The target is the addiction module toxin RelE from unclassified Chloroflexota, or possibly one domain of it.

Target sequence: MSYNIKISRKAEKEIAHLPSKIRRQVVEKILSLENNPYSQDIKQLKGEKDAYRVDSGEYRILFYLDNQVKEVTIFRVKHRRDVYRNL

Starting nanobody binder, numbered sequentially along the chain: EVQLVESGGGLVQPGGSLRLSCAASGRTSNIFLMGWYRQAPGKGRELVAGINTVLDKTGYADSVKGRFTISRDNAKNTLYLQMNSLRPEDTAVYYCAFGSGISLRFLAEDFDYWGQGTLVTVSS

Predicted structure:
Amino acid sequence: MSYNIKISRKAEKEIAHLPSKIRRQVVEKILSLENNPYSQDIKQLKGEKDAYRVDSGEYRILFYLDNQVKEVTIFRVKHRRDVYRNL
Amino acid sequence: EVQLVESGGGLVQPGGSLRLSCAASGRTSNIFLMGWYRQAPGKGRELVAGINTVLDKTGYADSVKGRFTISRDNAKNTLYLQMNSLRPEDTAVYYCAFGSGISLRFLAEDFDYWGQGTLVTVSS
């Protein structure tokens, strides 16, 4: 059963500013969450309920996962060294 | 802000062809979805064709597959719909839409900007 992917406006802007090759790779990784997020190398964020990350190269994709409604909400896409700057 | 203006609609006989154009102005750097929707009188709005610009993947409604072709010209910031072998049931107002969604399902909620529409009438 597939998941519905939503992207916050902040994550949309972050994706839009990526170099085009990296942007394509990030979008492909995001879409891979549609089939089964748990088949990817996702990790739960410390201190956050229902928040996870998955990596695409040097970039981290941060998302909420709601299993009741089968929804993934991408809320940040950041370089790995910057991921905790605004959390 | 993106502004969309459709053109190319009109009256055509069954079996004919039309090409719709959608001219975009404003800032399109955040646009990852482009699409055409249509709405016949008394019906809901339905997807005709869409492009995911990041993946260069297209989708078509089953009712138009093989007859319609979506395309774009990035230099002119313009989206096209080539409509061939037109049928009376293709009669509708056609809308151009742009958005920041990434889904290949091309859901209407993923589109942020809509044109005013252009009328296509297919009648003998």
């Amino acid at each position: 059963m597939s998941y519905n992917i939503k992207i916050s406006r902040k994550a949309e802007k972050e994706i839009a500013h990526l170099p085009s090759k990296i942007r394509r790779q990030v979008v492909e990784k995001i879409l891979s969450l549609e089939n089964n997020p748990y088949s990817q190398d996702i990790k739960q964020l410390k201190g956050e309920k229902d928040a996870y990350r998955v990596d695409s190269g040097e970039y981290r994709i941060l998302f909420y996962l709601d299993n009741q409604v089968k929804e993934v909400t991408i809320f940040r896409v950041k370089h790995r060294r910057d991921v905790y700057r605004n959390l | 802000e993106v502004q969309l203006v459709e053109s190319g609609g009109g009256l055509v006989q069954p079996g004919g062809s039309l090409r719709l154009s959608c001219a975009a102005s404003g800032r399109t750097s955040n646009i990852f979805l482009m699409g055409w929707y249509r709405q016949a009188p008394g019906k809901g709005r339905e997807l005709v064709a869409g492009i995911n610009t990041v993946l260069d993947k297209t989708g078509y409604a089953d009712s138009v597959k093989g007859r319609f072709t979506i395309s774009r010209d990035n230099a002119k910031n313009t989206l096209y719909l080539q409509m061939n072998s037109l049928r009376p049931e293709d009669t509708a107002v056609y809308y151009c839409a742009f958005g920041s969604g990434i889904s290949l399902r091309f859901l209407a909620e993923d589109f942020d900007y809509w044109g005013q529409g252009t009328l296509v009438t297919v009648s003998s």

All structures and binding outcomes here are computer predictions, not measurements.

The first variant replaces valine 54 with alanine in CDR2 and leucine 107 with arginine in CDR3, and predicted affinity decreases sharply. In the starting design, Val54 rests against the target's helical Arg23, Arg24 and Val27, while Leu107 only grazes target Asn4. The variant has no reliable placement, so neither the smaller side chain nor the added charge can be singled out.

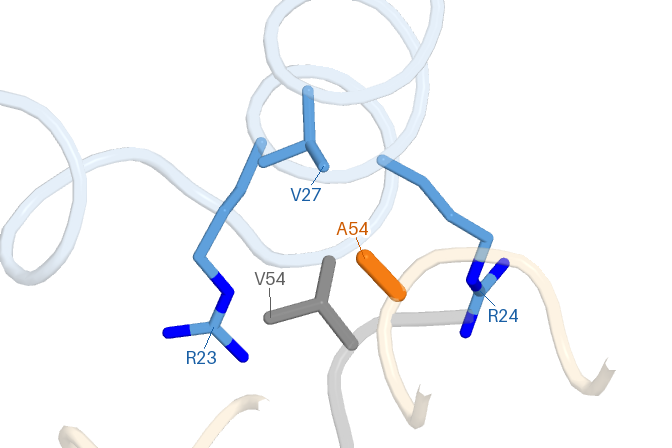
Valine 54 to alanine beside target Arg23, Arg24 and Val27, with the old side chain gray, the new one orange and target residues blue. Dashes in these pictures mark polar contacts in a single prediction; a bond that most other predictions lack is treated as absent in the text.

Changing serine 29 to glycine in CDR1 leaves the modelled interaction about as strong as before. Ser29 only brushes target Ala16 and glycine makes no persistent contact, which suggests that this side chain contributes little. The starting design remains the running best.

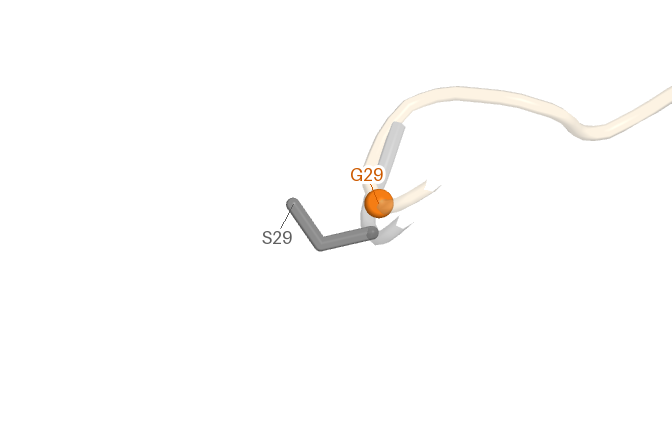
Serine 29 to glycine, with no target residue close enough to be drawn.

With phenylalanine 32 changed to glutamate in CDR1, the modelled interaction gets much weaker. The aromatic ring lies against Ile15, Ala16 and Arg23 on the target's helices. Although the variant cannot be placed reliably, a carboxylate is probably a poor substitute on this partly nonpolar surface, even with an arginine nearby.

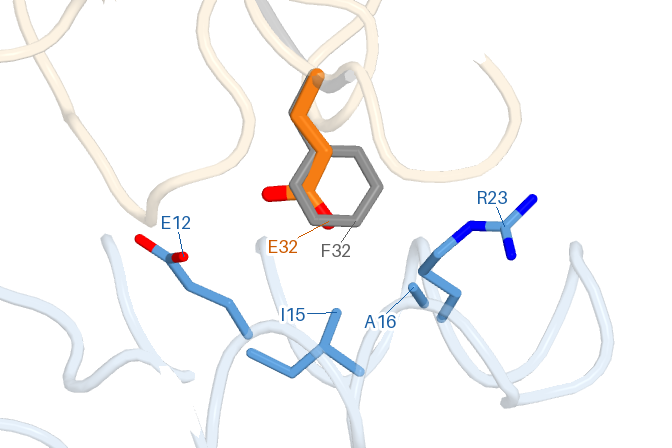
Phenylalanine 32 to glutamate, laid onto the earlier pose, with target Glu12, Ile15, Ala16 and Arg23.

Predicted affinity decreases when serine 29 goes to alanine and phenylalanine 32 to leucine. No dependable binding geometry emerges. Since position 29 tolerates glycine, the lost ring is the likelier cause, although the pair does not isolate it. Leucine is hydrophobic but may cover target Ile15 and Ala16 less fully.

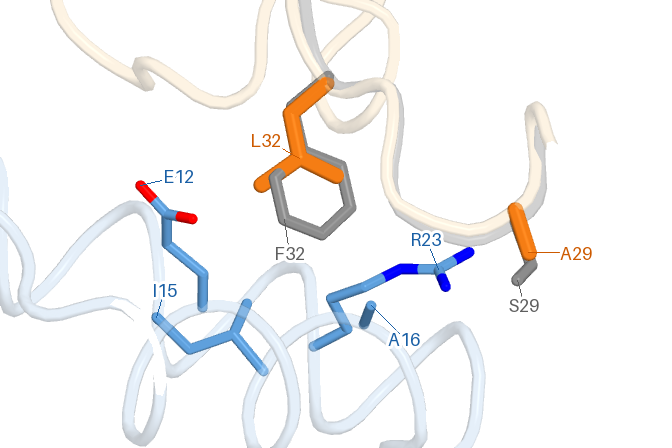
Phenylalanine 32 to leucine and serine 29 to alanine, with target Glu12, Ile15, Ala16 and Arg23.

Serine 100 to aspartate and serine 103 to tyrosine, both in CDR3, make the modelled interaction far weaker. Ser100 hydrogen-bonds to target Glu12, and Ser103 sits at the edge of target Glu34. Aspartate could repel Glu12 and tyrosine could crowd the interface, but the variant's placement is too uncertain to support either explanation directly.

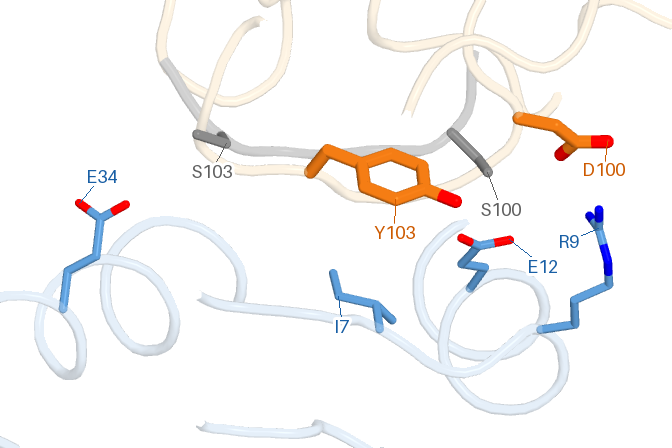
Serine 100 to aspartate and serine 103 to tyrosine, laid onto the earlier pose, with target Ile7, Arg9, Glu12 and Glu34.

Replacing asparagine 52 with leucine in CDR2 increases predicted affinity greatly. Asn52 has no lasting contact with the target, whereas leucine meets its helical Leu31. This probably extends the hydrophobic patch that binder Ile102 already covers, outweighing the loss of a hydrogen bond from the binder's Leu55 backbone to target Arg24. The variant becomes the running best, and Leu52 is carried forward.

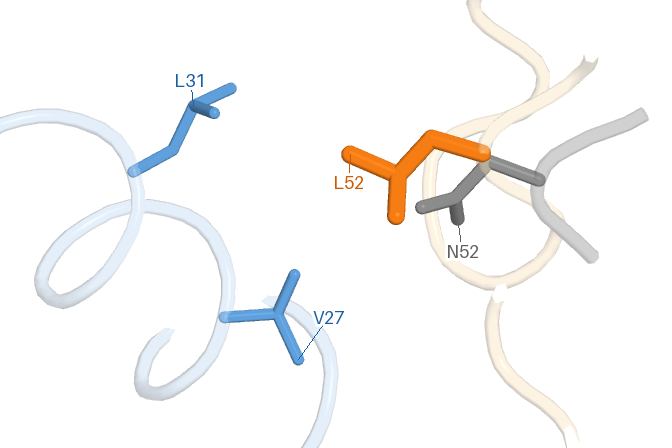
Asparagine 52 to leucine, with target Val27 and Leu31.

Glutamate 109 to histidine in CDR3 leaves predicted affinity essentially unchanged. A salt bridge to target Lys6 gives way to a glancing contact with target Asn4. The ion pair therefore seems dispensable, perhaps because water competes for both charges. The running best keeps Glu109.

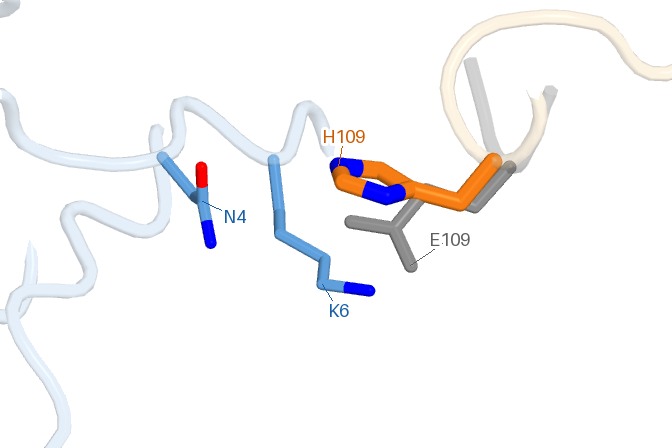
Glutamate 109 to histidine, with target Asn4 and Lys6.

The modelled interaction weakens greatly with valine 54 to proline and, in CDR3, glycine 101 to lysine. Proline retains target Arg24 and Val27 but loses the Arg23 contact and the backbone hydrogen bond to Arg24. Lysine only skims target Ile5, where glycine had no regular contact. Binder Phe32 gains target Val27, but in CDR3 Ser100 no longer nestles against target Glu12 and Arg105 loses its hydrogen bond to the target's Tyr3 backbone. Either replacement could distort its loop.

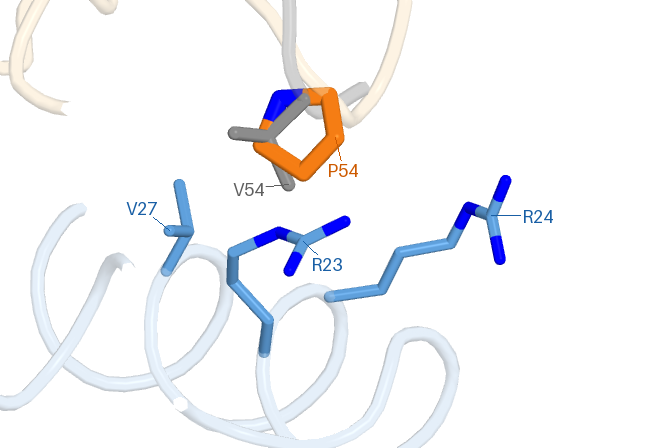
Valine 54 to proline, with target Arg23, Arg24 and Val27.

Pairing glycine 101 to lysine with isoleucine 31 to valine in CDR1 also decreases predicted affinity sharply. Neither position holds a consistent target contact before or after. The losses lie elsewhere: binder Leu52 leaves target Leu31, Ile102 leaves target Ile30, and Ser103 loses a hydrogen bond to target Glu34. Both variants containing Lys101 disturb CDR3 contacts, suggesting that the loop needs glycine's small size or flexibility, though lysine is never tested alone.

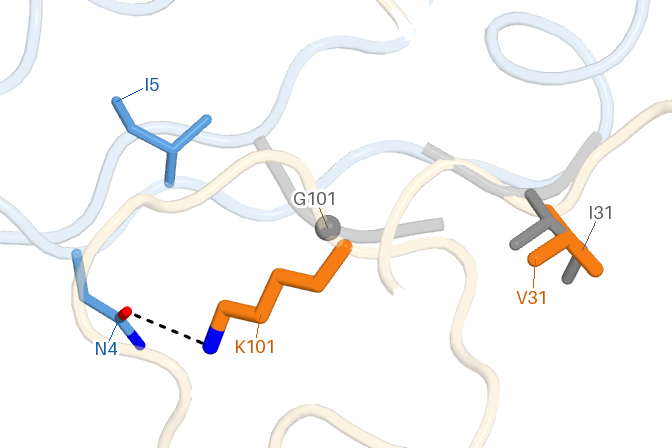
Glycine 101 to lysine and isoleucine 31 to valine, with target Asn4 and Ile5.

Serine 29 to valine together with isoleucine 102 to asparagine in CDR3 gives a much weaker modelled interaction. Val29 loses a marginal contact with target Ala16. Ile102 bridges Ile7 on the target's strand and Val27, Ile30 and Leu31 on its helix. Asparagine keeps only Ile7 of these, adding hydrogen bonds to its backbone, and the binder adopts a different pose. The likely cause is the removal of a hydrophobic anchor that polar bonds do not make up for.

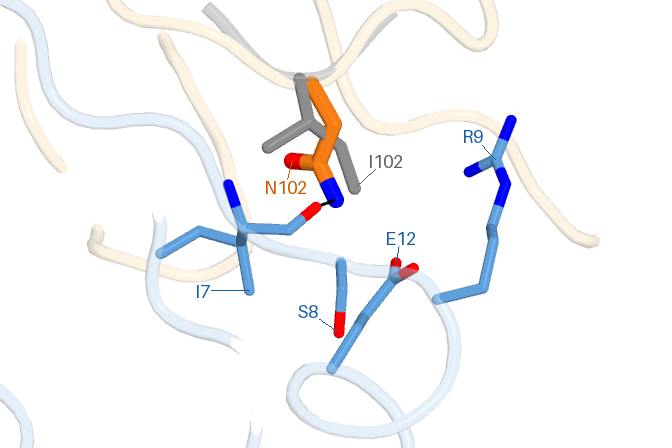
Isoleucine 102 to asparagine, with the old binder laid onto the new pose, beside target Ile7, Ser8, Arg9 and Glu12.

Two CDR3 replacements, arginine 105 to serine and glutamate 109 to tyrosine, decrease predicted affinity. Arg105 hydrogen-bonds to the target's Tyr3 backbone and Asn4 and forms a salt bridge with its Glu34, all of which serine loses. Tyr109 trades the salt bridge to target Lys6 for contact with Lys6 and Asn4, including a hydrogen bond to the latter. Because histidine is tolerated at 109, the missing arginine is the more plausible cause.

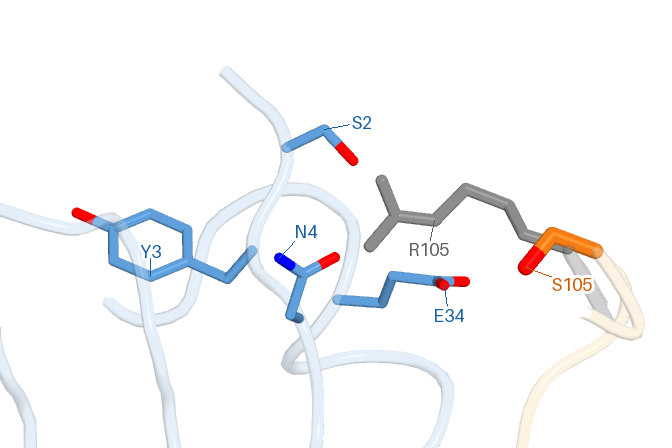
Arginine 105 to serine, with target Ser2, Tyr3, Asn4 and Glu34.

With asparagine 30 to threonine in CDR1 and aspartate 110 to asparagine in CDR3, the modelled interaction gets stronger. Thr30 keeps the contact with target Glu12 and adds the adjacent Lys13, while position 110 only grazes target Ile5 in either form. Threonine's branched side chain may fit the helix better, but removing the charge at 110 could also help. Both replacements are carried forward in the new running best.

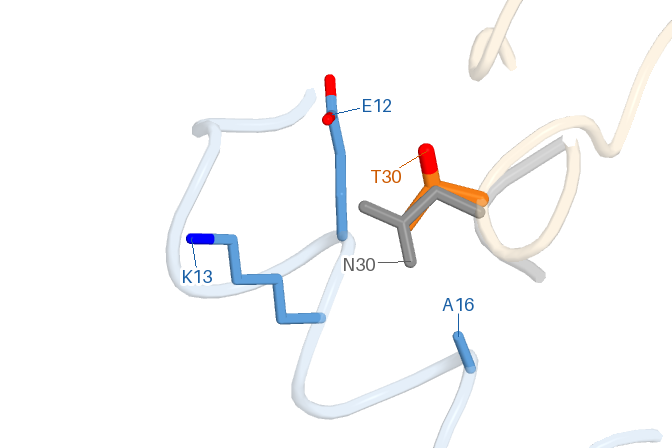
Asparagine 30 to threonine, with target Glu12, Lys13 and Ala16.

Threonine 30 to serine combined with leucine 55 to tyrosine in CDR2 decreases predicted affinity by a large margin. Lacking threonine's methyl group, Ser30 only brushes target Glu12 and Ala16 and loses Lys13. Tyr55 keeps target Arg24 and Glu28 but loses the nonpolar Val27, and binder Phe32 parts from target Glu12. Poorer fit at either position could account for the result.

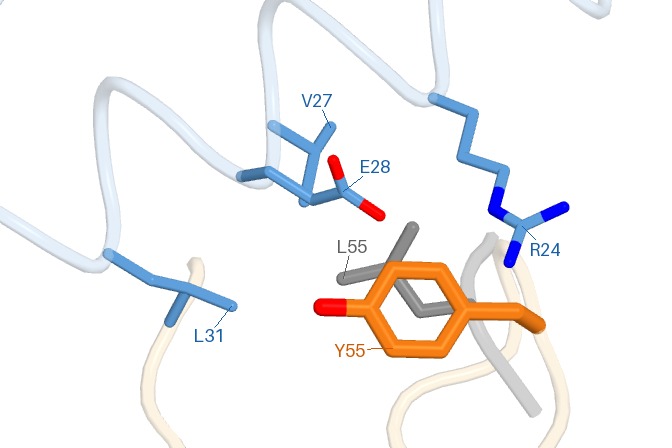
Leucine 55 to tyrosine, with target Arg24, Val27, Glu28 and Leu31.

Serine 29 to leucine with arginine 105 to tryptophan weakens the modelled interaction greatly. Leu29 gives up only the faint contact with target Ala16. Tryptophan lies against target Glu34, but arginine's salt bridge to it is gone, along with the contact with target Ser2 and the hydrogen bonds to Tyr3 and Asn4. As with serine at 105, the result suggests that this site favors a long, positively charged hydrogen-bond donor.

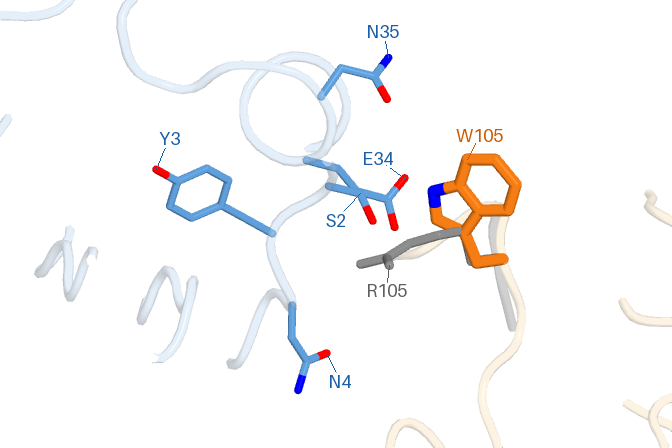
Arginine 105 to tryptophan, with target Ser2, Tyr3, Asn4, Glu34 and Asn35.

Predicted affinity falls steeply with leucine 52 to isoleucine and isoleucine 102 to proline. Both original residues contact target Leu31, and Ile102 also reaches the target's Ile7, Val27 and Ile30. The variant cannot be positioned with confidence. Proline may shorten the anchor and constrain CDR3, and the altered branching at 52 may matter too.

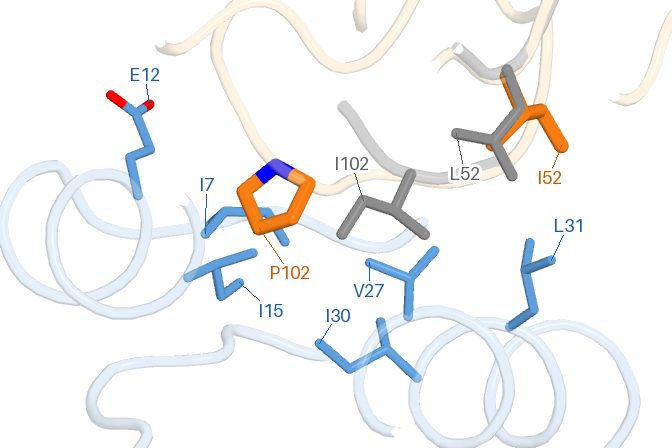
Isoleucine 102 to proline and leucine 52 to isoleucine, laid onto the earlier pose, with target Ile7, Glu12, Ile15, Val27, Ile30 and Leu31.

Valine 54 to aspartate makes no appreciable difference to the modelled interaction. Aspartate stays against target Arg23 and Val27, loses Arg24 and forms a salt bridge with Arg23. Binder Phe32 exchanges target Ala16 for Arg23, and binder Thr30 loses target Lys13. The new ion pair may roughly offset these losses. The running best keeps Val54.

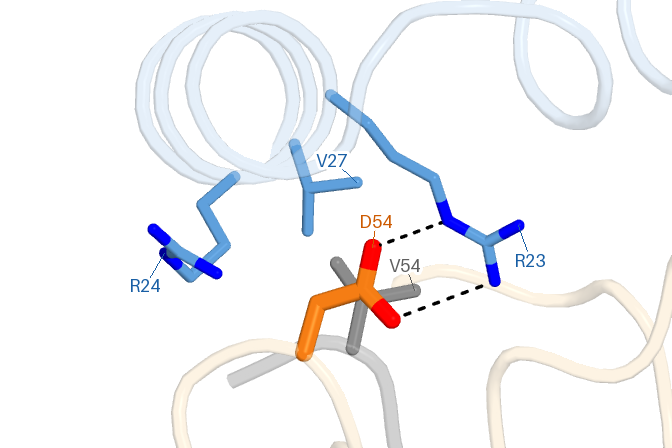
Valine 54 to aspartate, with target Arg23, Arg24 and Val27.

When serine 100 becomes arginine, predicted affinity decreases. Arginine replaces the hydrogen bond to target Glu12 with a salt bridge, and binder Val54 regains its backbone hydrogen bond to target Arg24. However, the new positive charge also sits close to target Arg9. Repulsion or added bulk probably outweighs the gains, and Ser100 is retained.

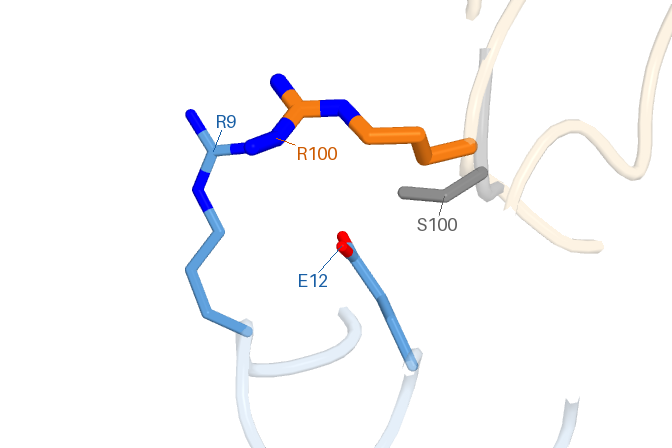
Serine 100 to arginine, with target Arg9 and Glu12.

The best design overall carries asparagine 30 to threonine, asparagine 52 to leucine and aspartate 110 to asparagine. Its predicted affinity is far higher than that of the starting design, and its interface is modelled with confidence.

Final sequence: EVQLVESGGGLVQPGGSLRLSCAASGRTSTIFLMGWYRQAPGKGRELVAGILTVLDKTGYADSVKGRFTISRDNAKNTLYLQMNSLRPEDTAVYYCAFGSGISLRFLAENFDYWGQGTLVTVSS

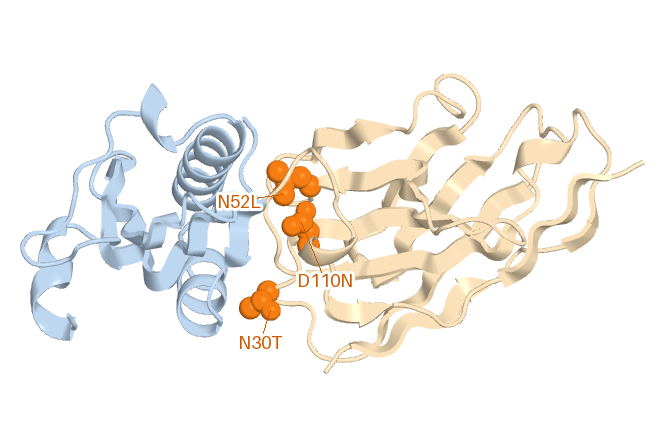
The whole final complex, with the target pale blue, the binder pale orange and the side chains that differ from the start as orange spheres.

Against this target, the predictions favor aliphatic side chains over the patch formed by its Ile7, Val27, Ile30 and Leu31. Binder Ile102 spans that patch, Leu52 and Leu104 add cover on Leu31, and Val54 and Leu55 meet Val27. On the target's helix from Glu12 to Ala16, they favor an aromatic ring at binder position 32 and probably threonine at 30. The polar contacts to preserve are those from binder Ser100 to target Glu12, from Ser103 to target Glu34, and from Arg105 to target Tyr3, Asn4 and Glu34.

The predictions disfavor glutamate at binder position 32 and charge at 100, where the target presents both Arg9 and Glu12. Lysine at 101, asparagine or proline at 102, tyrosine at 55 and loss of Arg105 also appear best avoided, although these are tested only in pairs. Glycine at 29, aspartate at 54 and histidine at 109 are tolerated. Neither new salt bridge increases predicted affinity, and the one large gain comes from placing a hydrophobic side chain against target Leu31.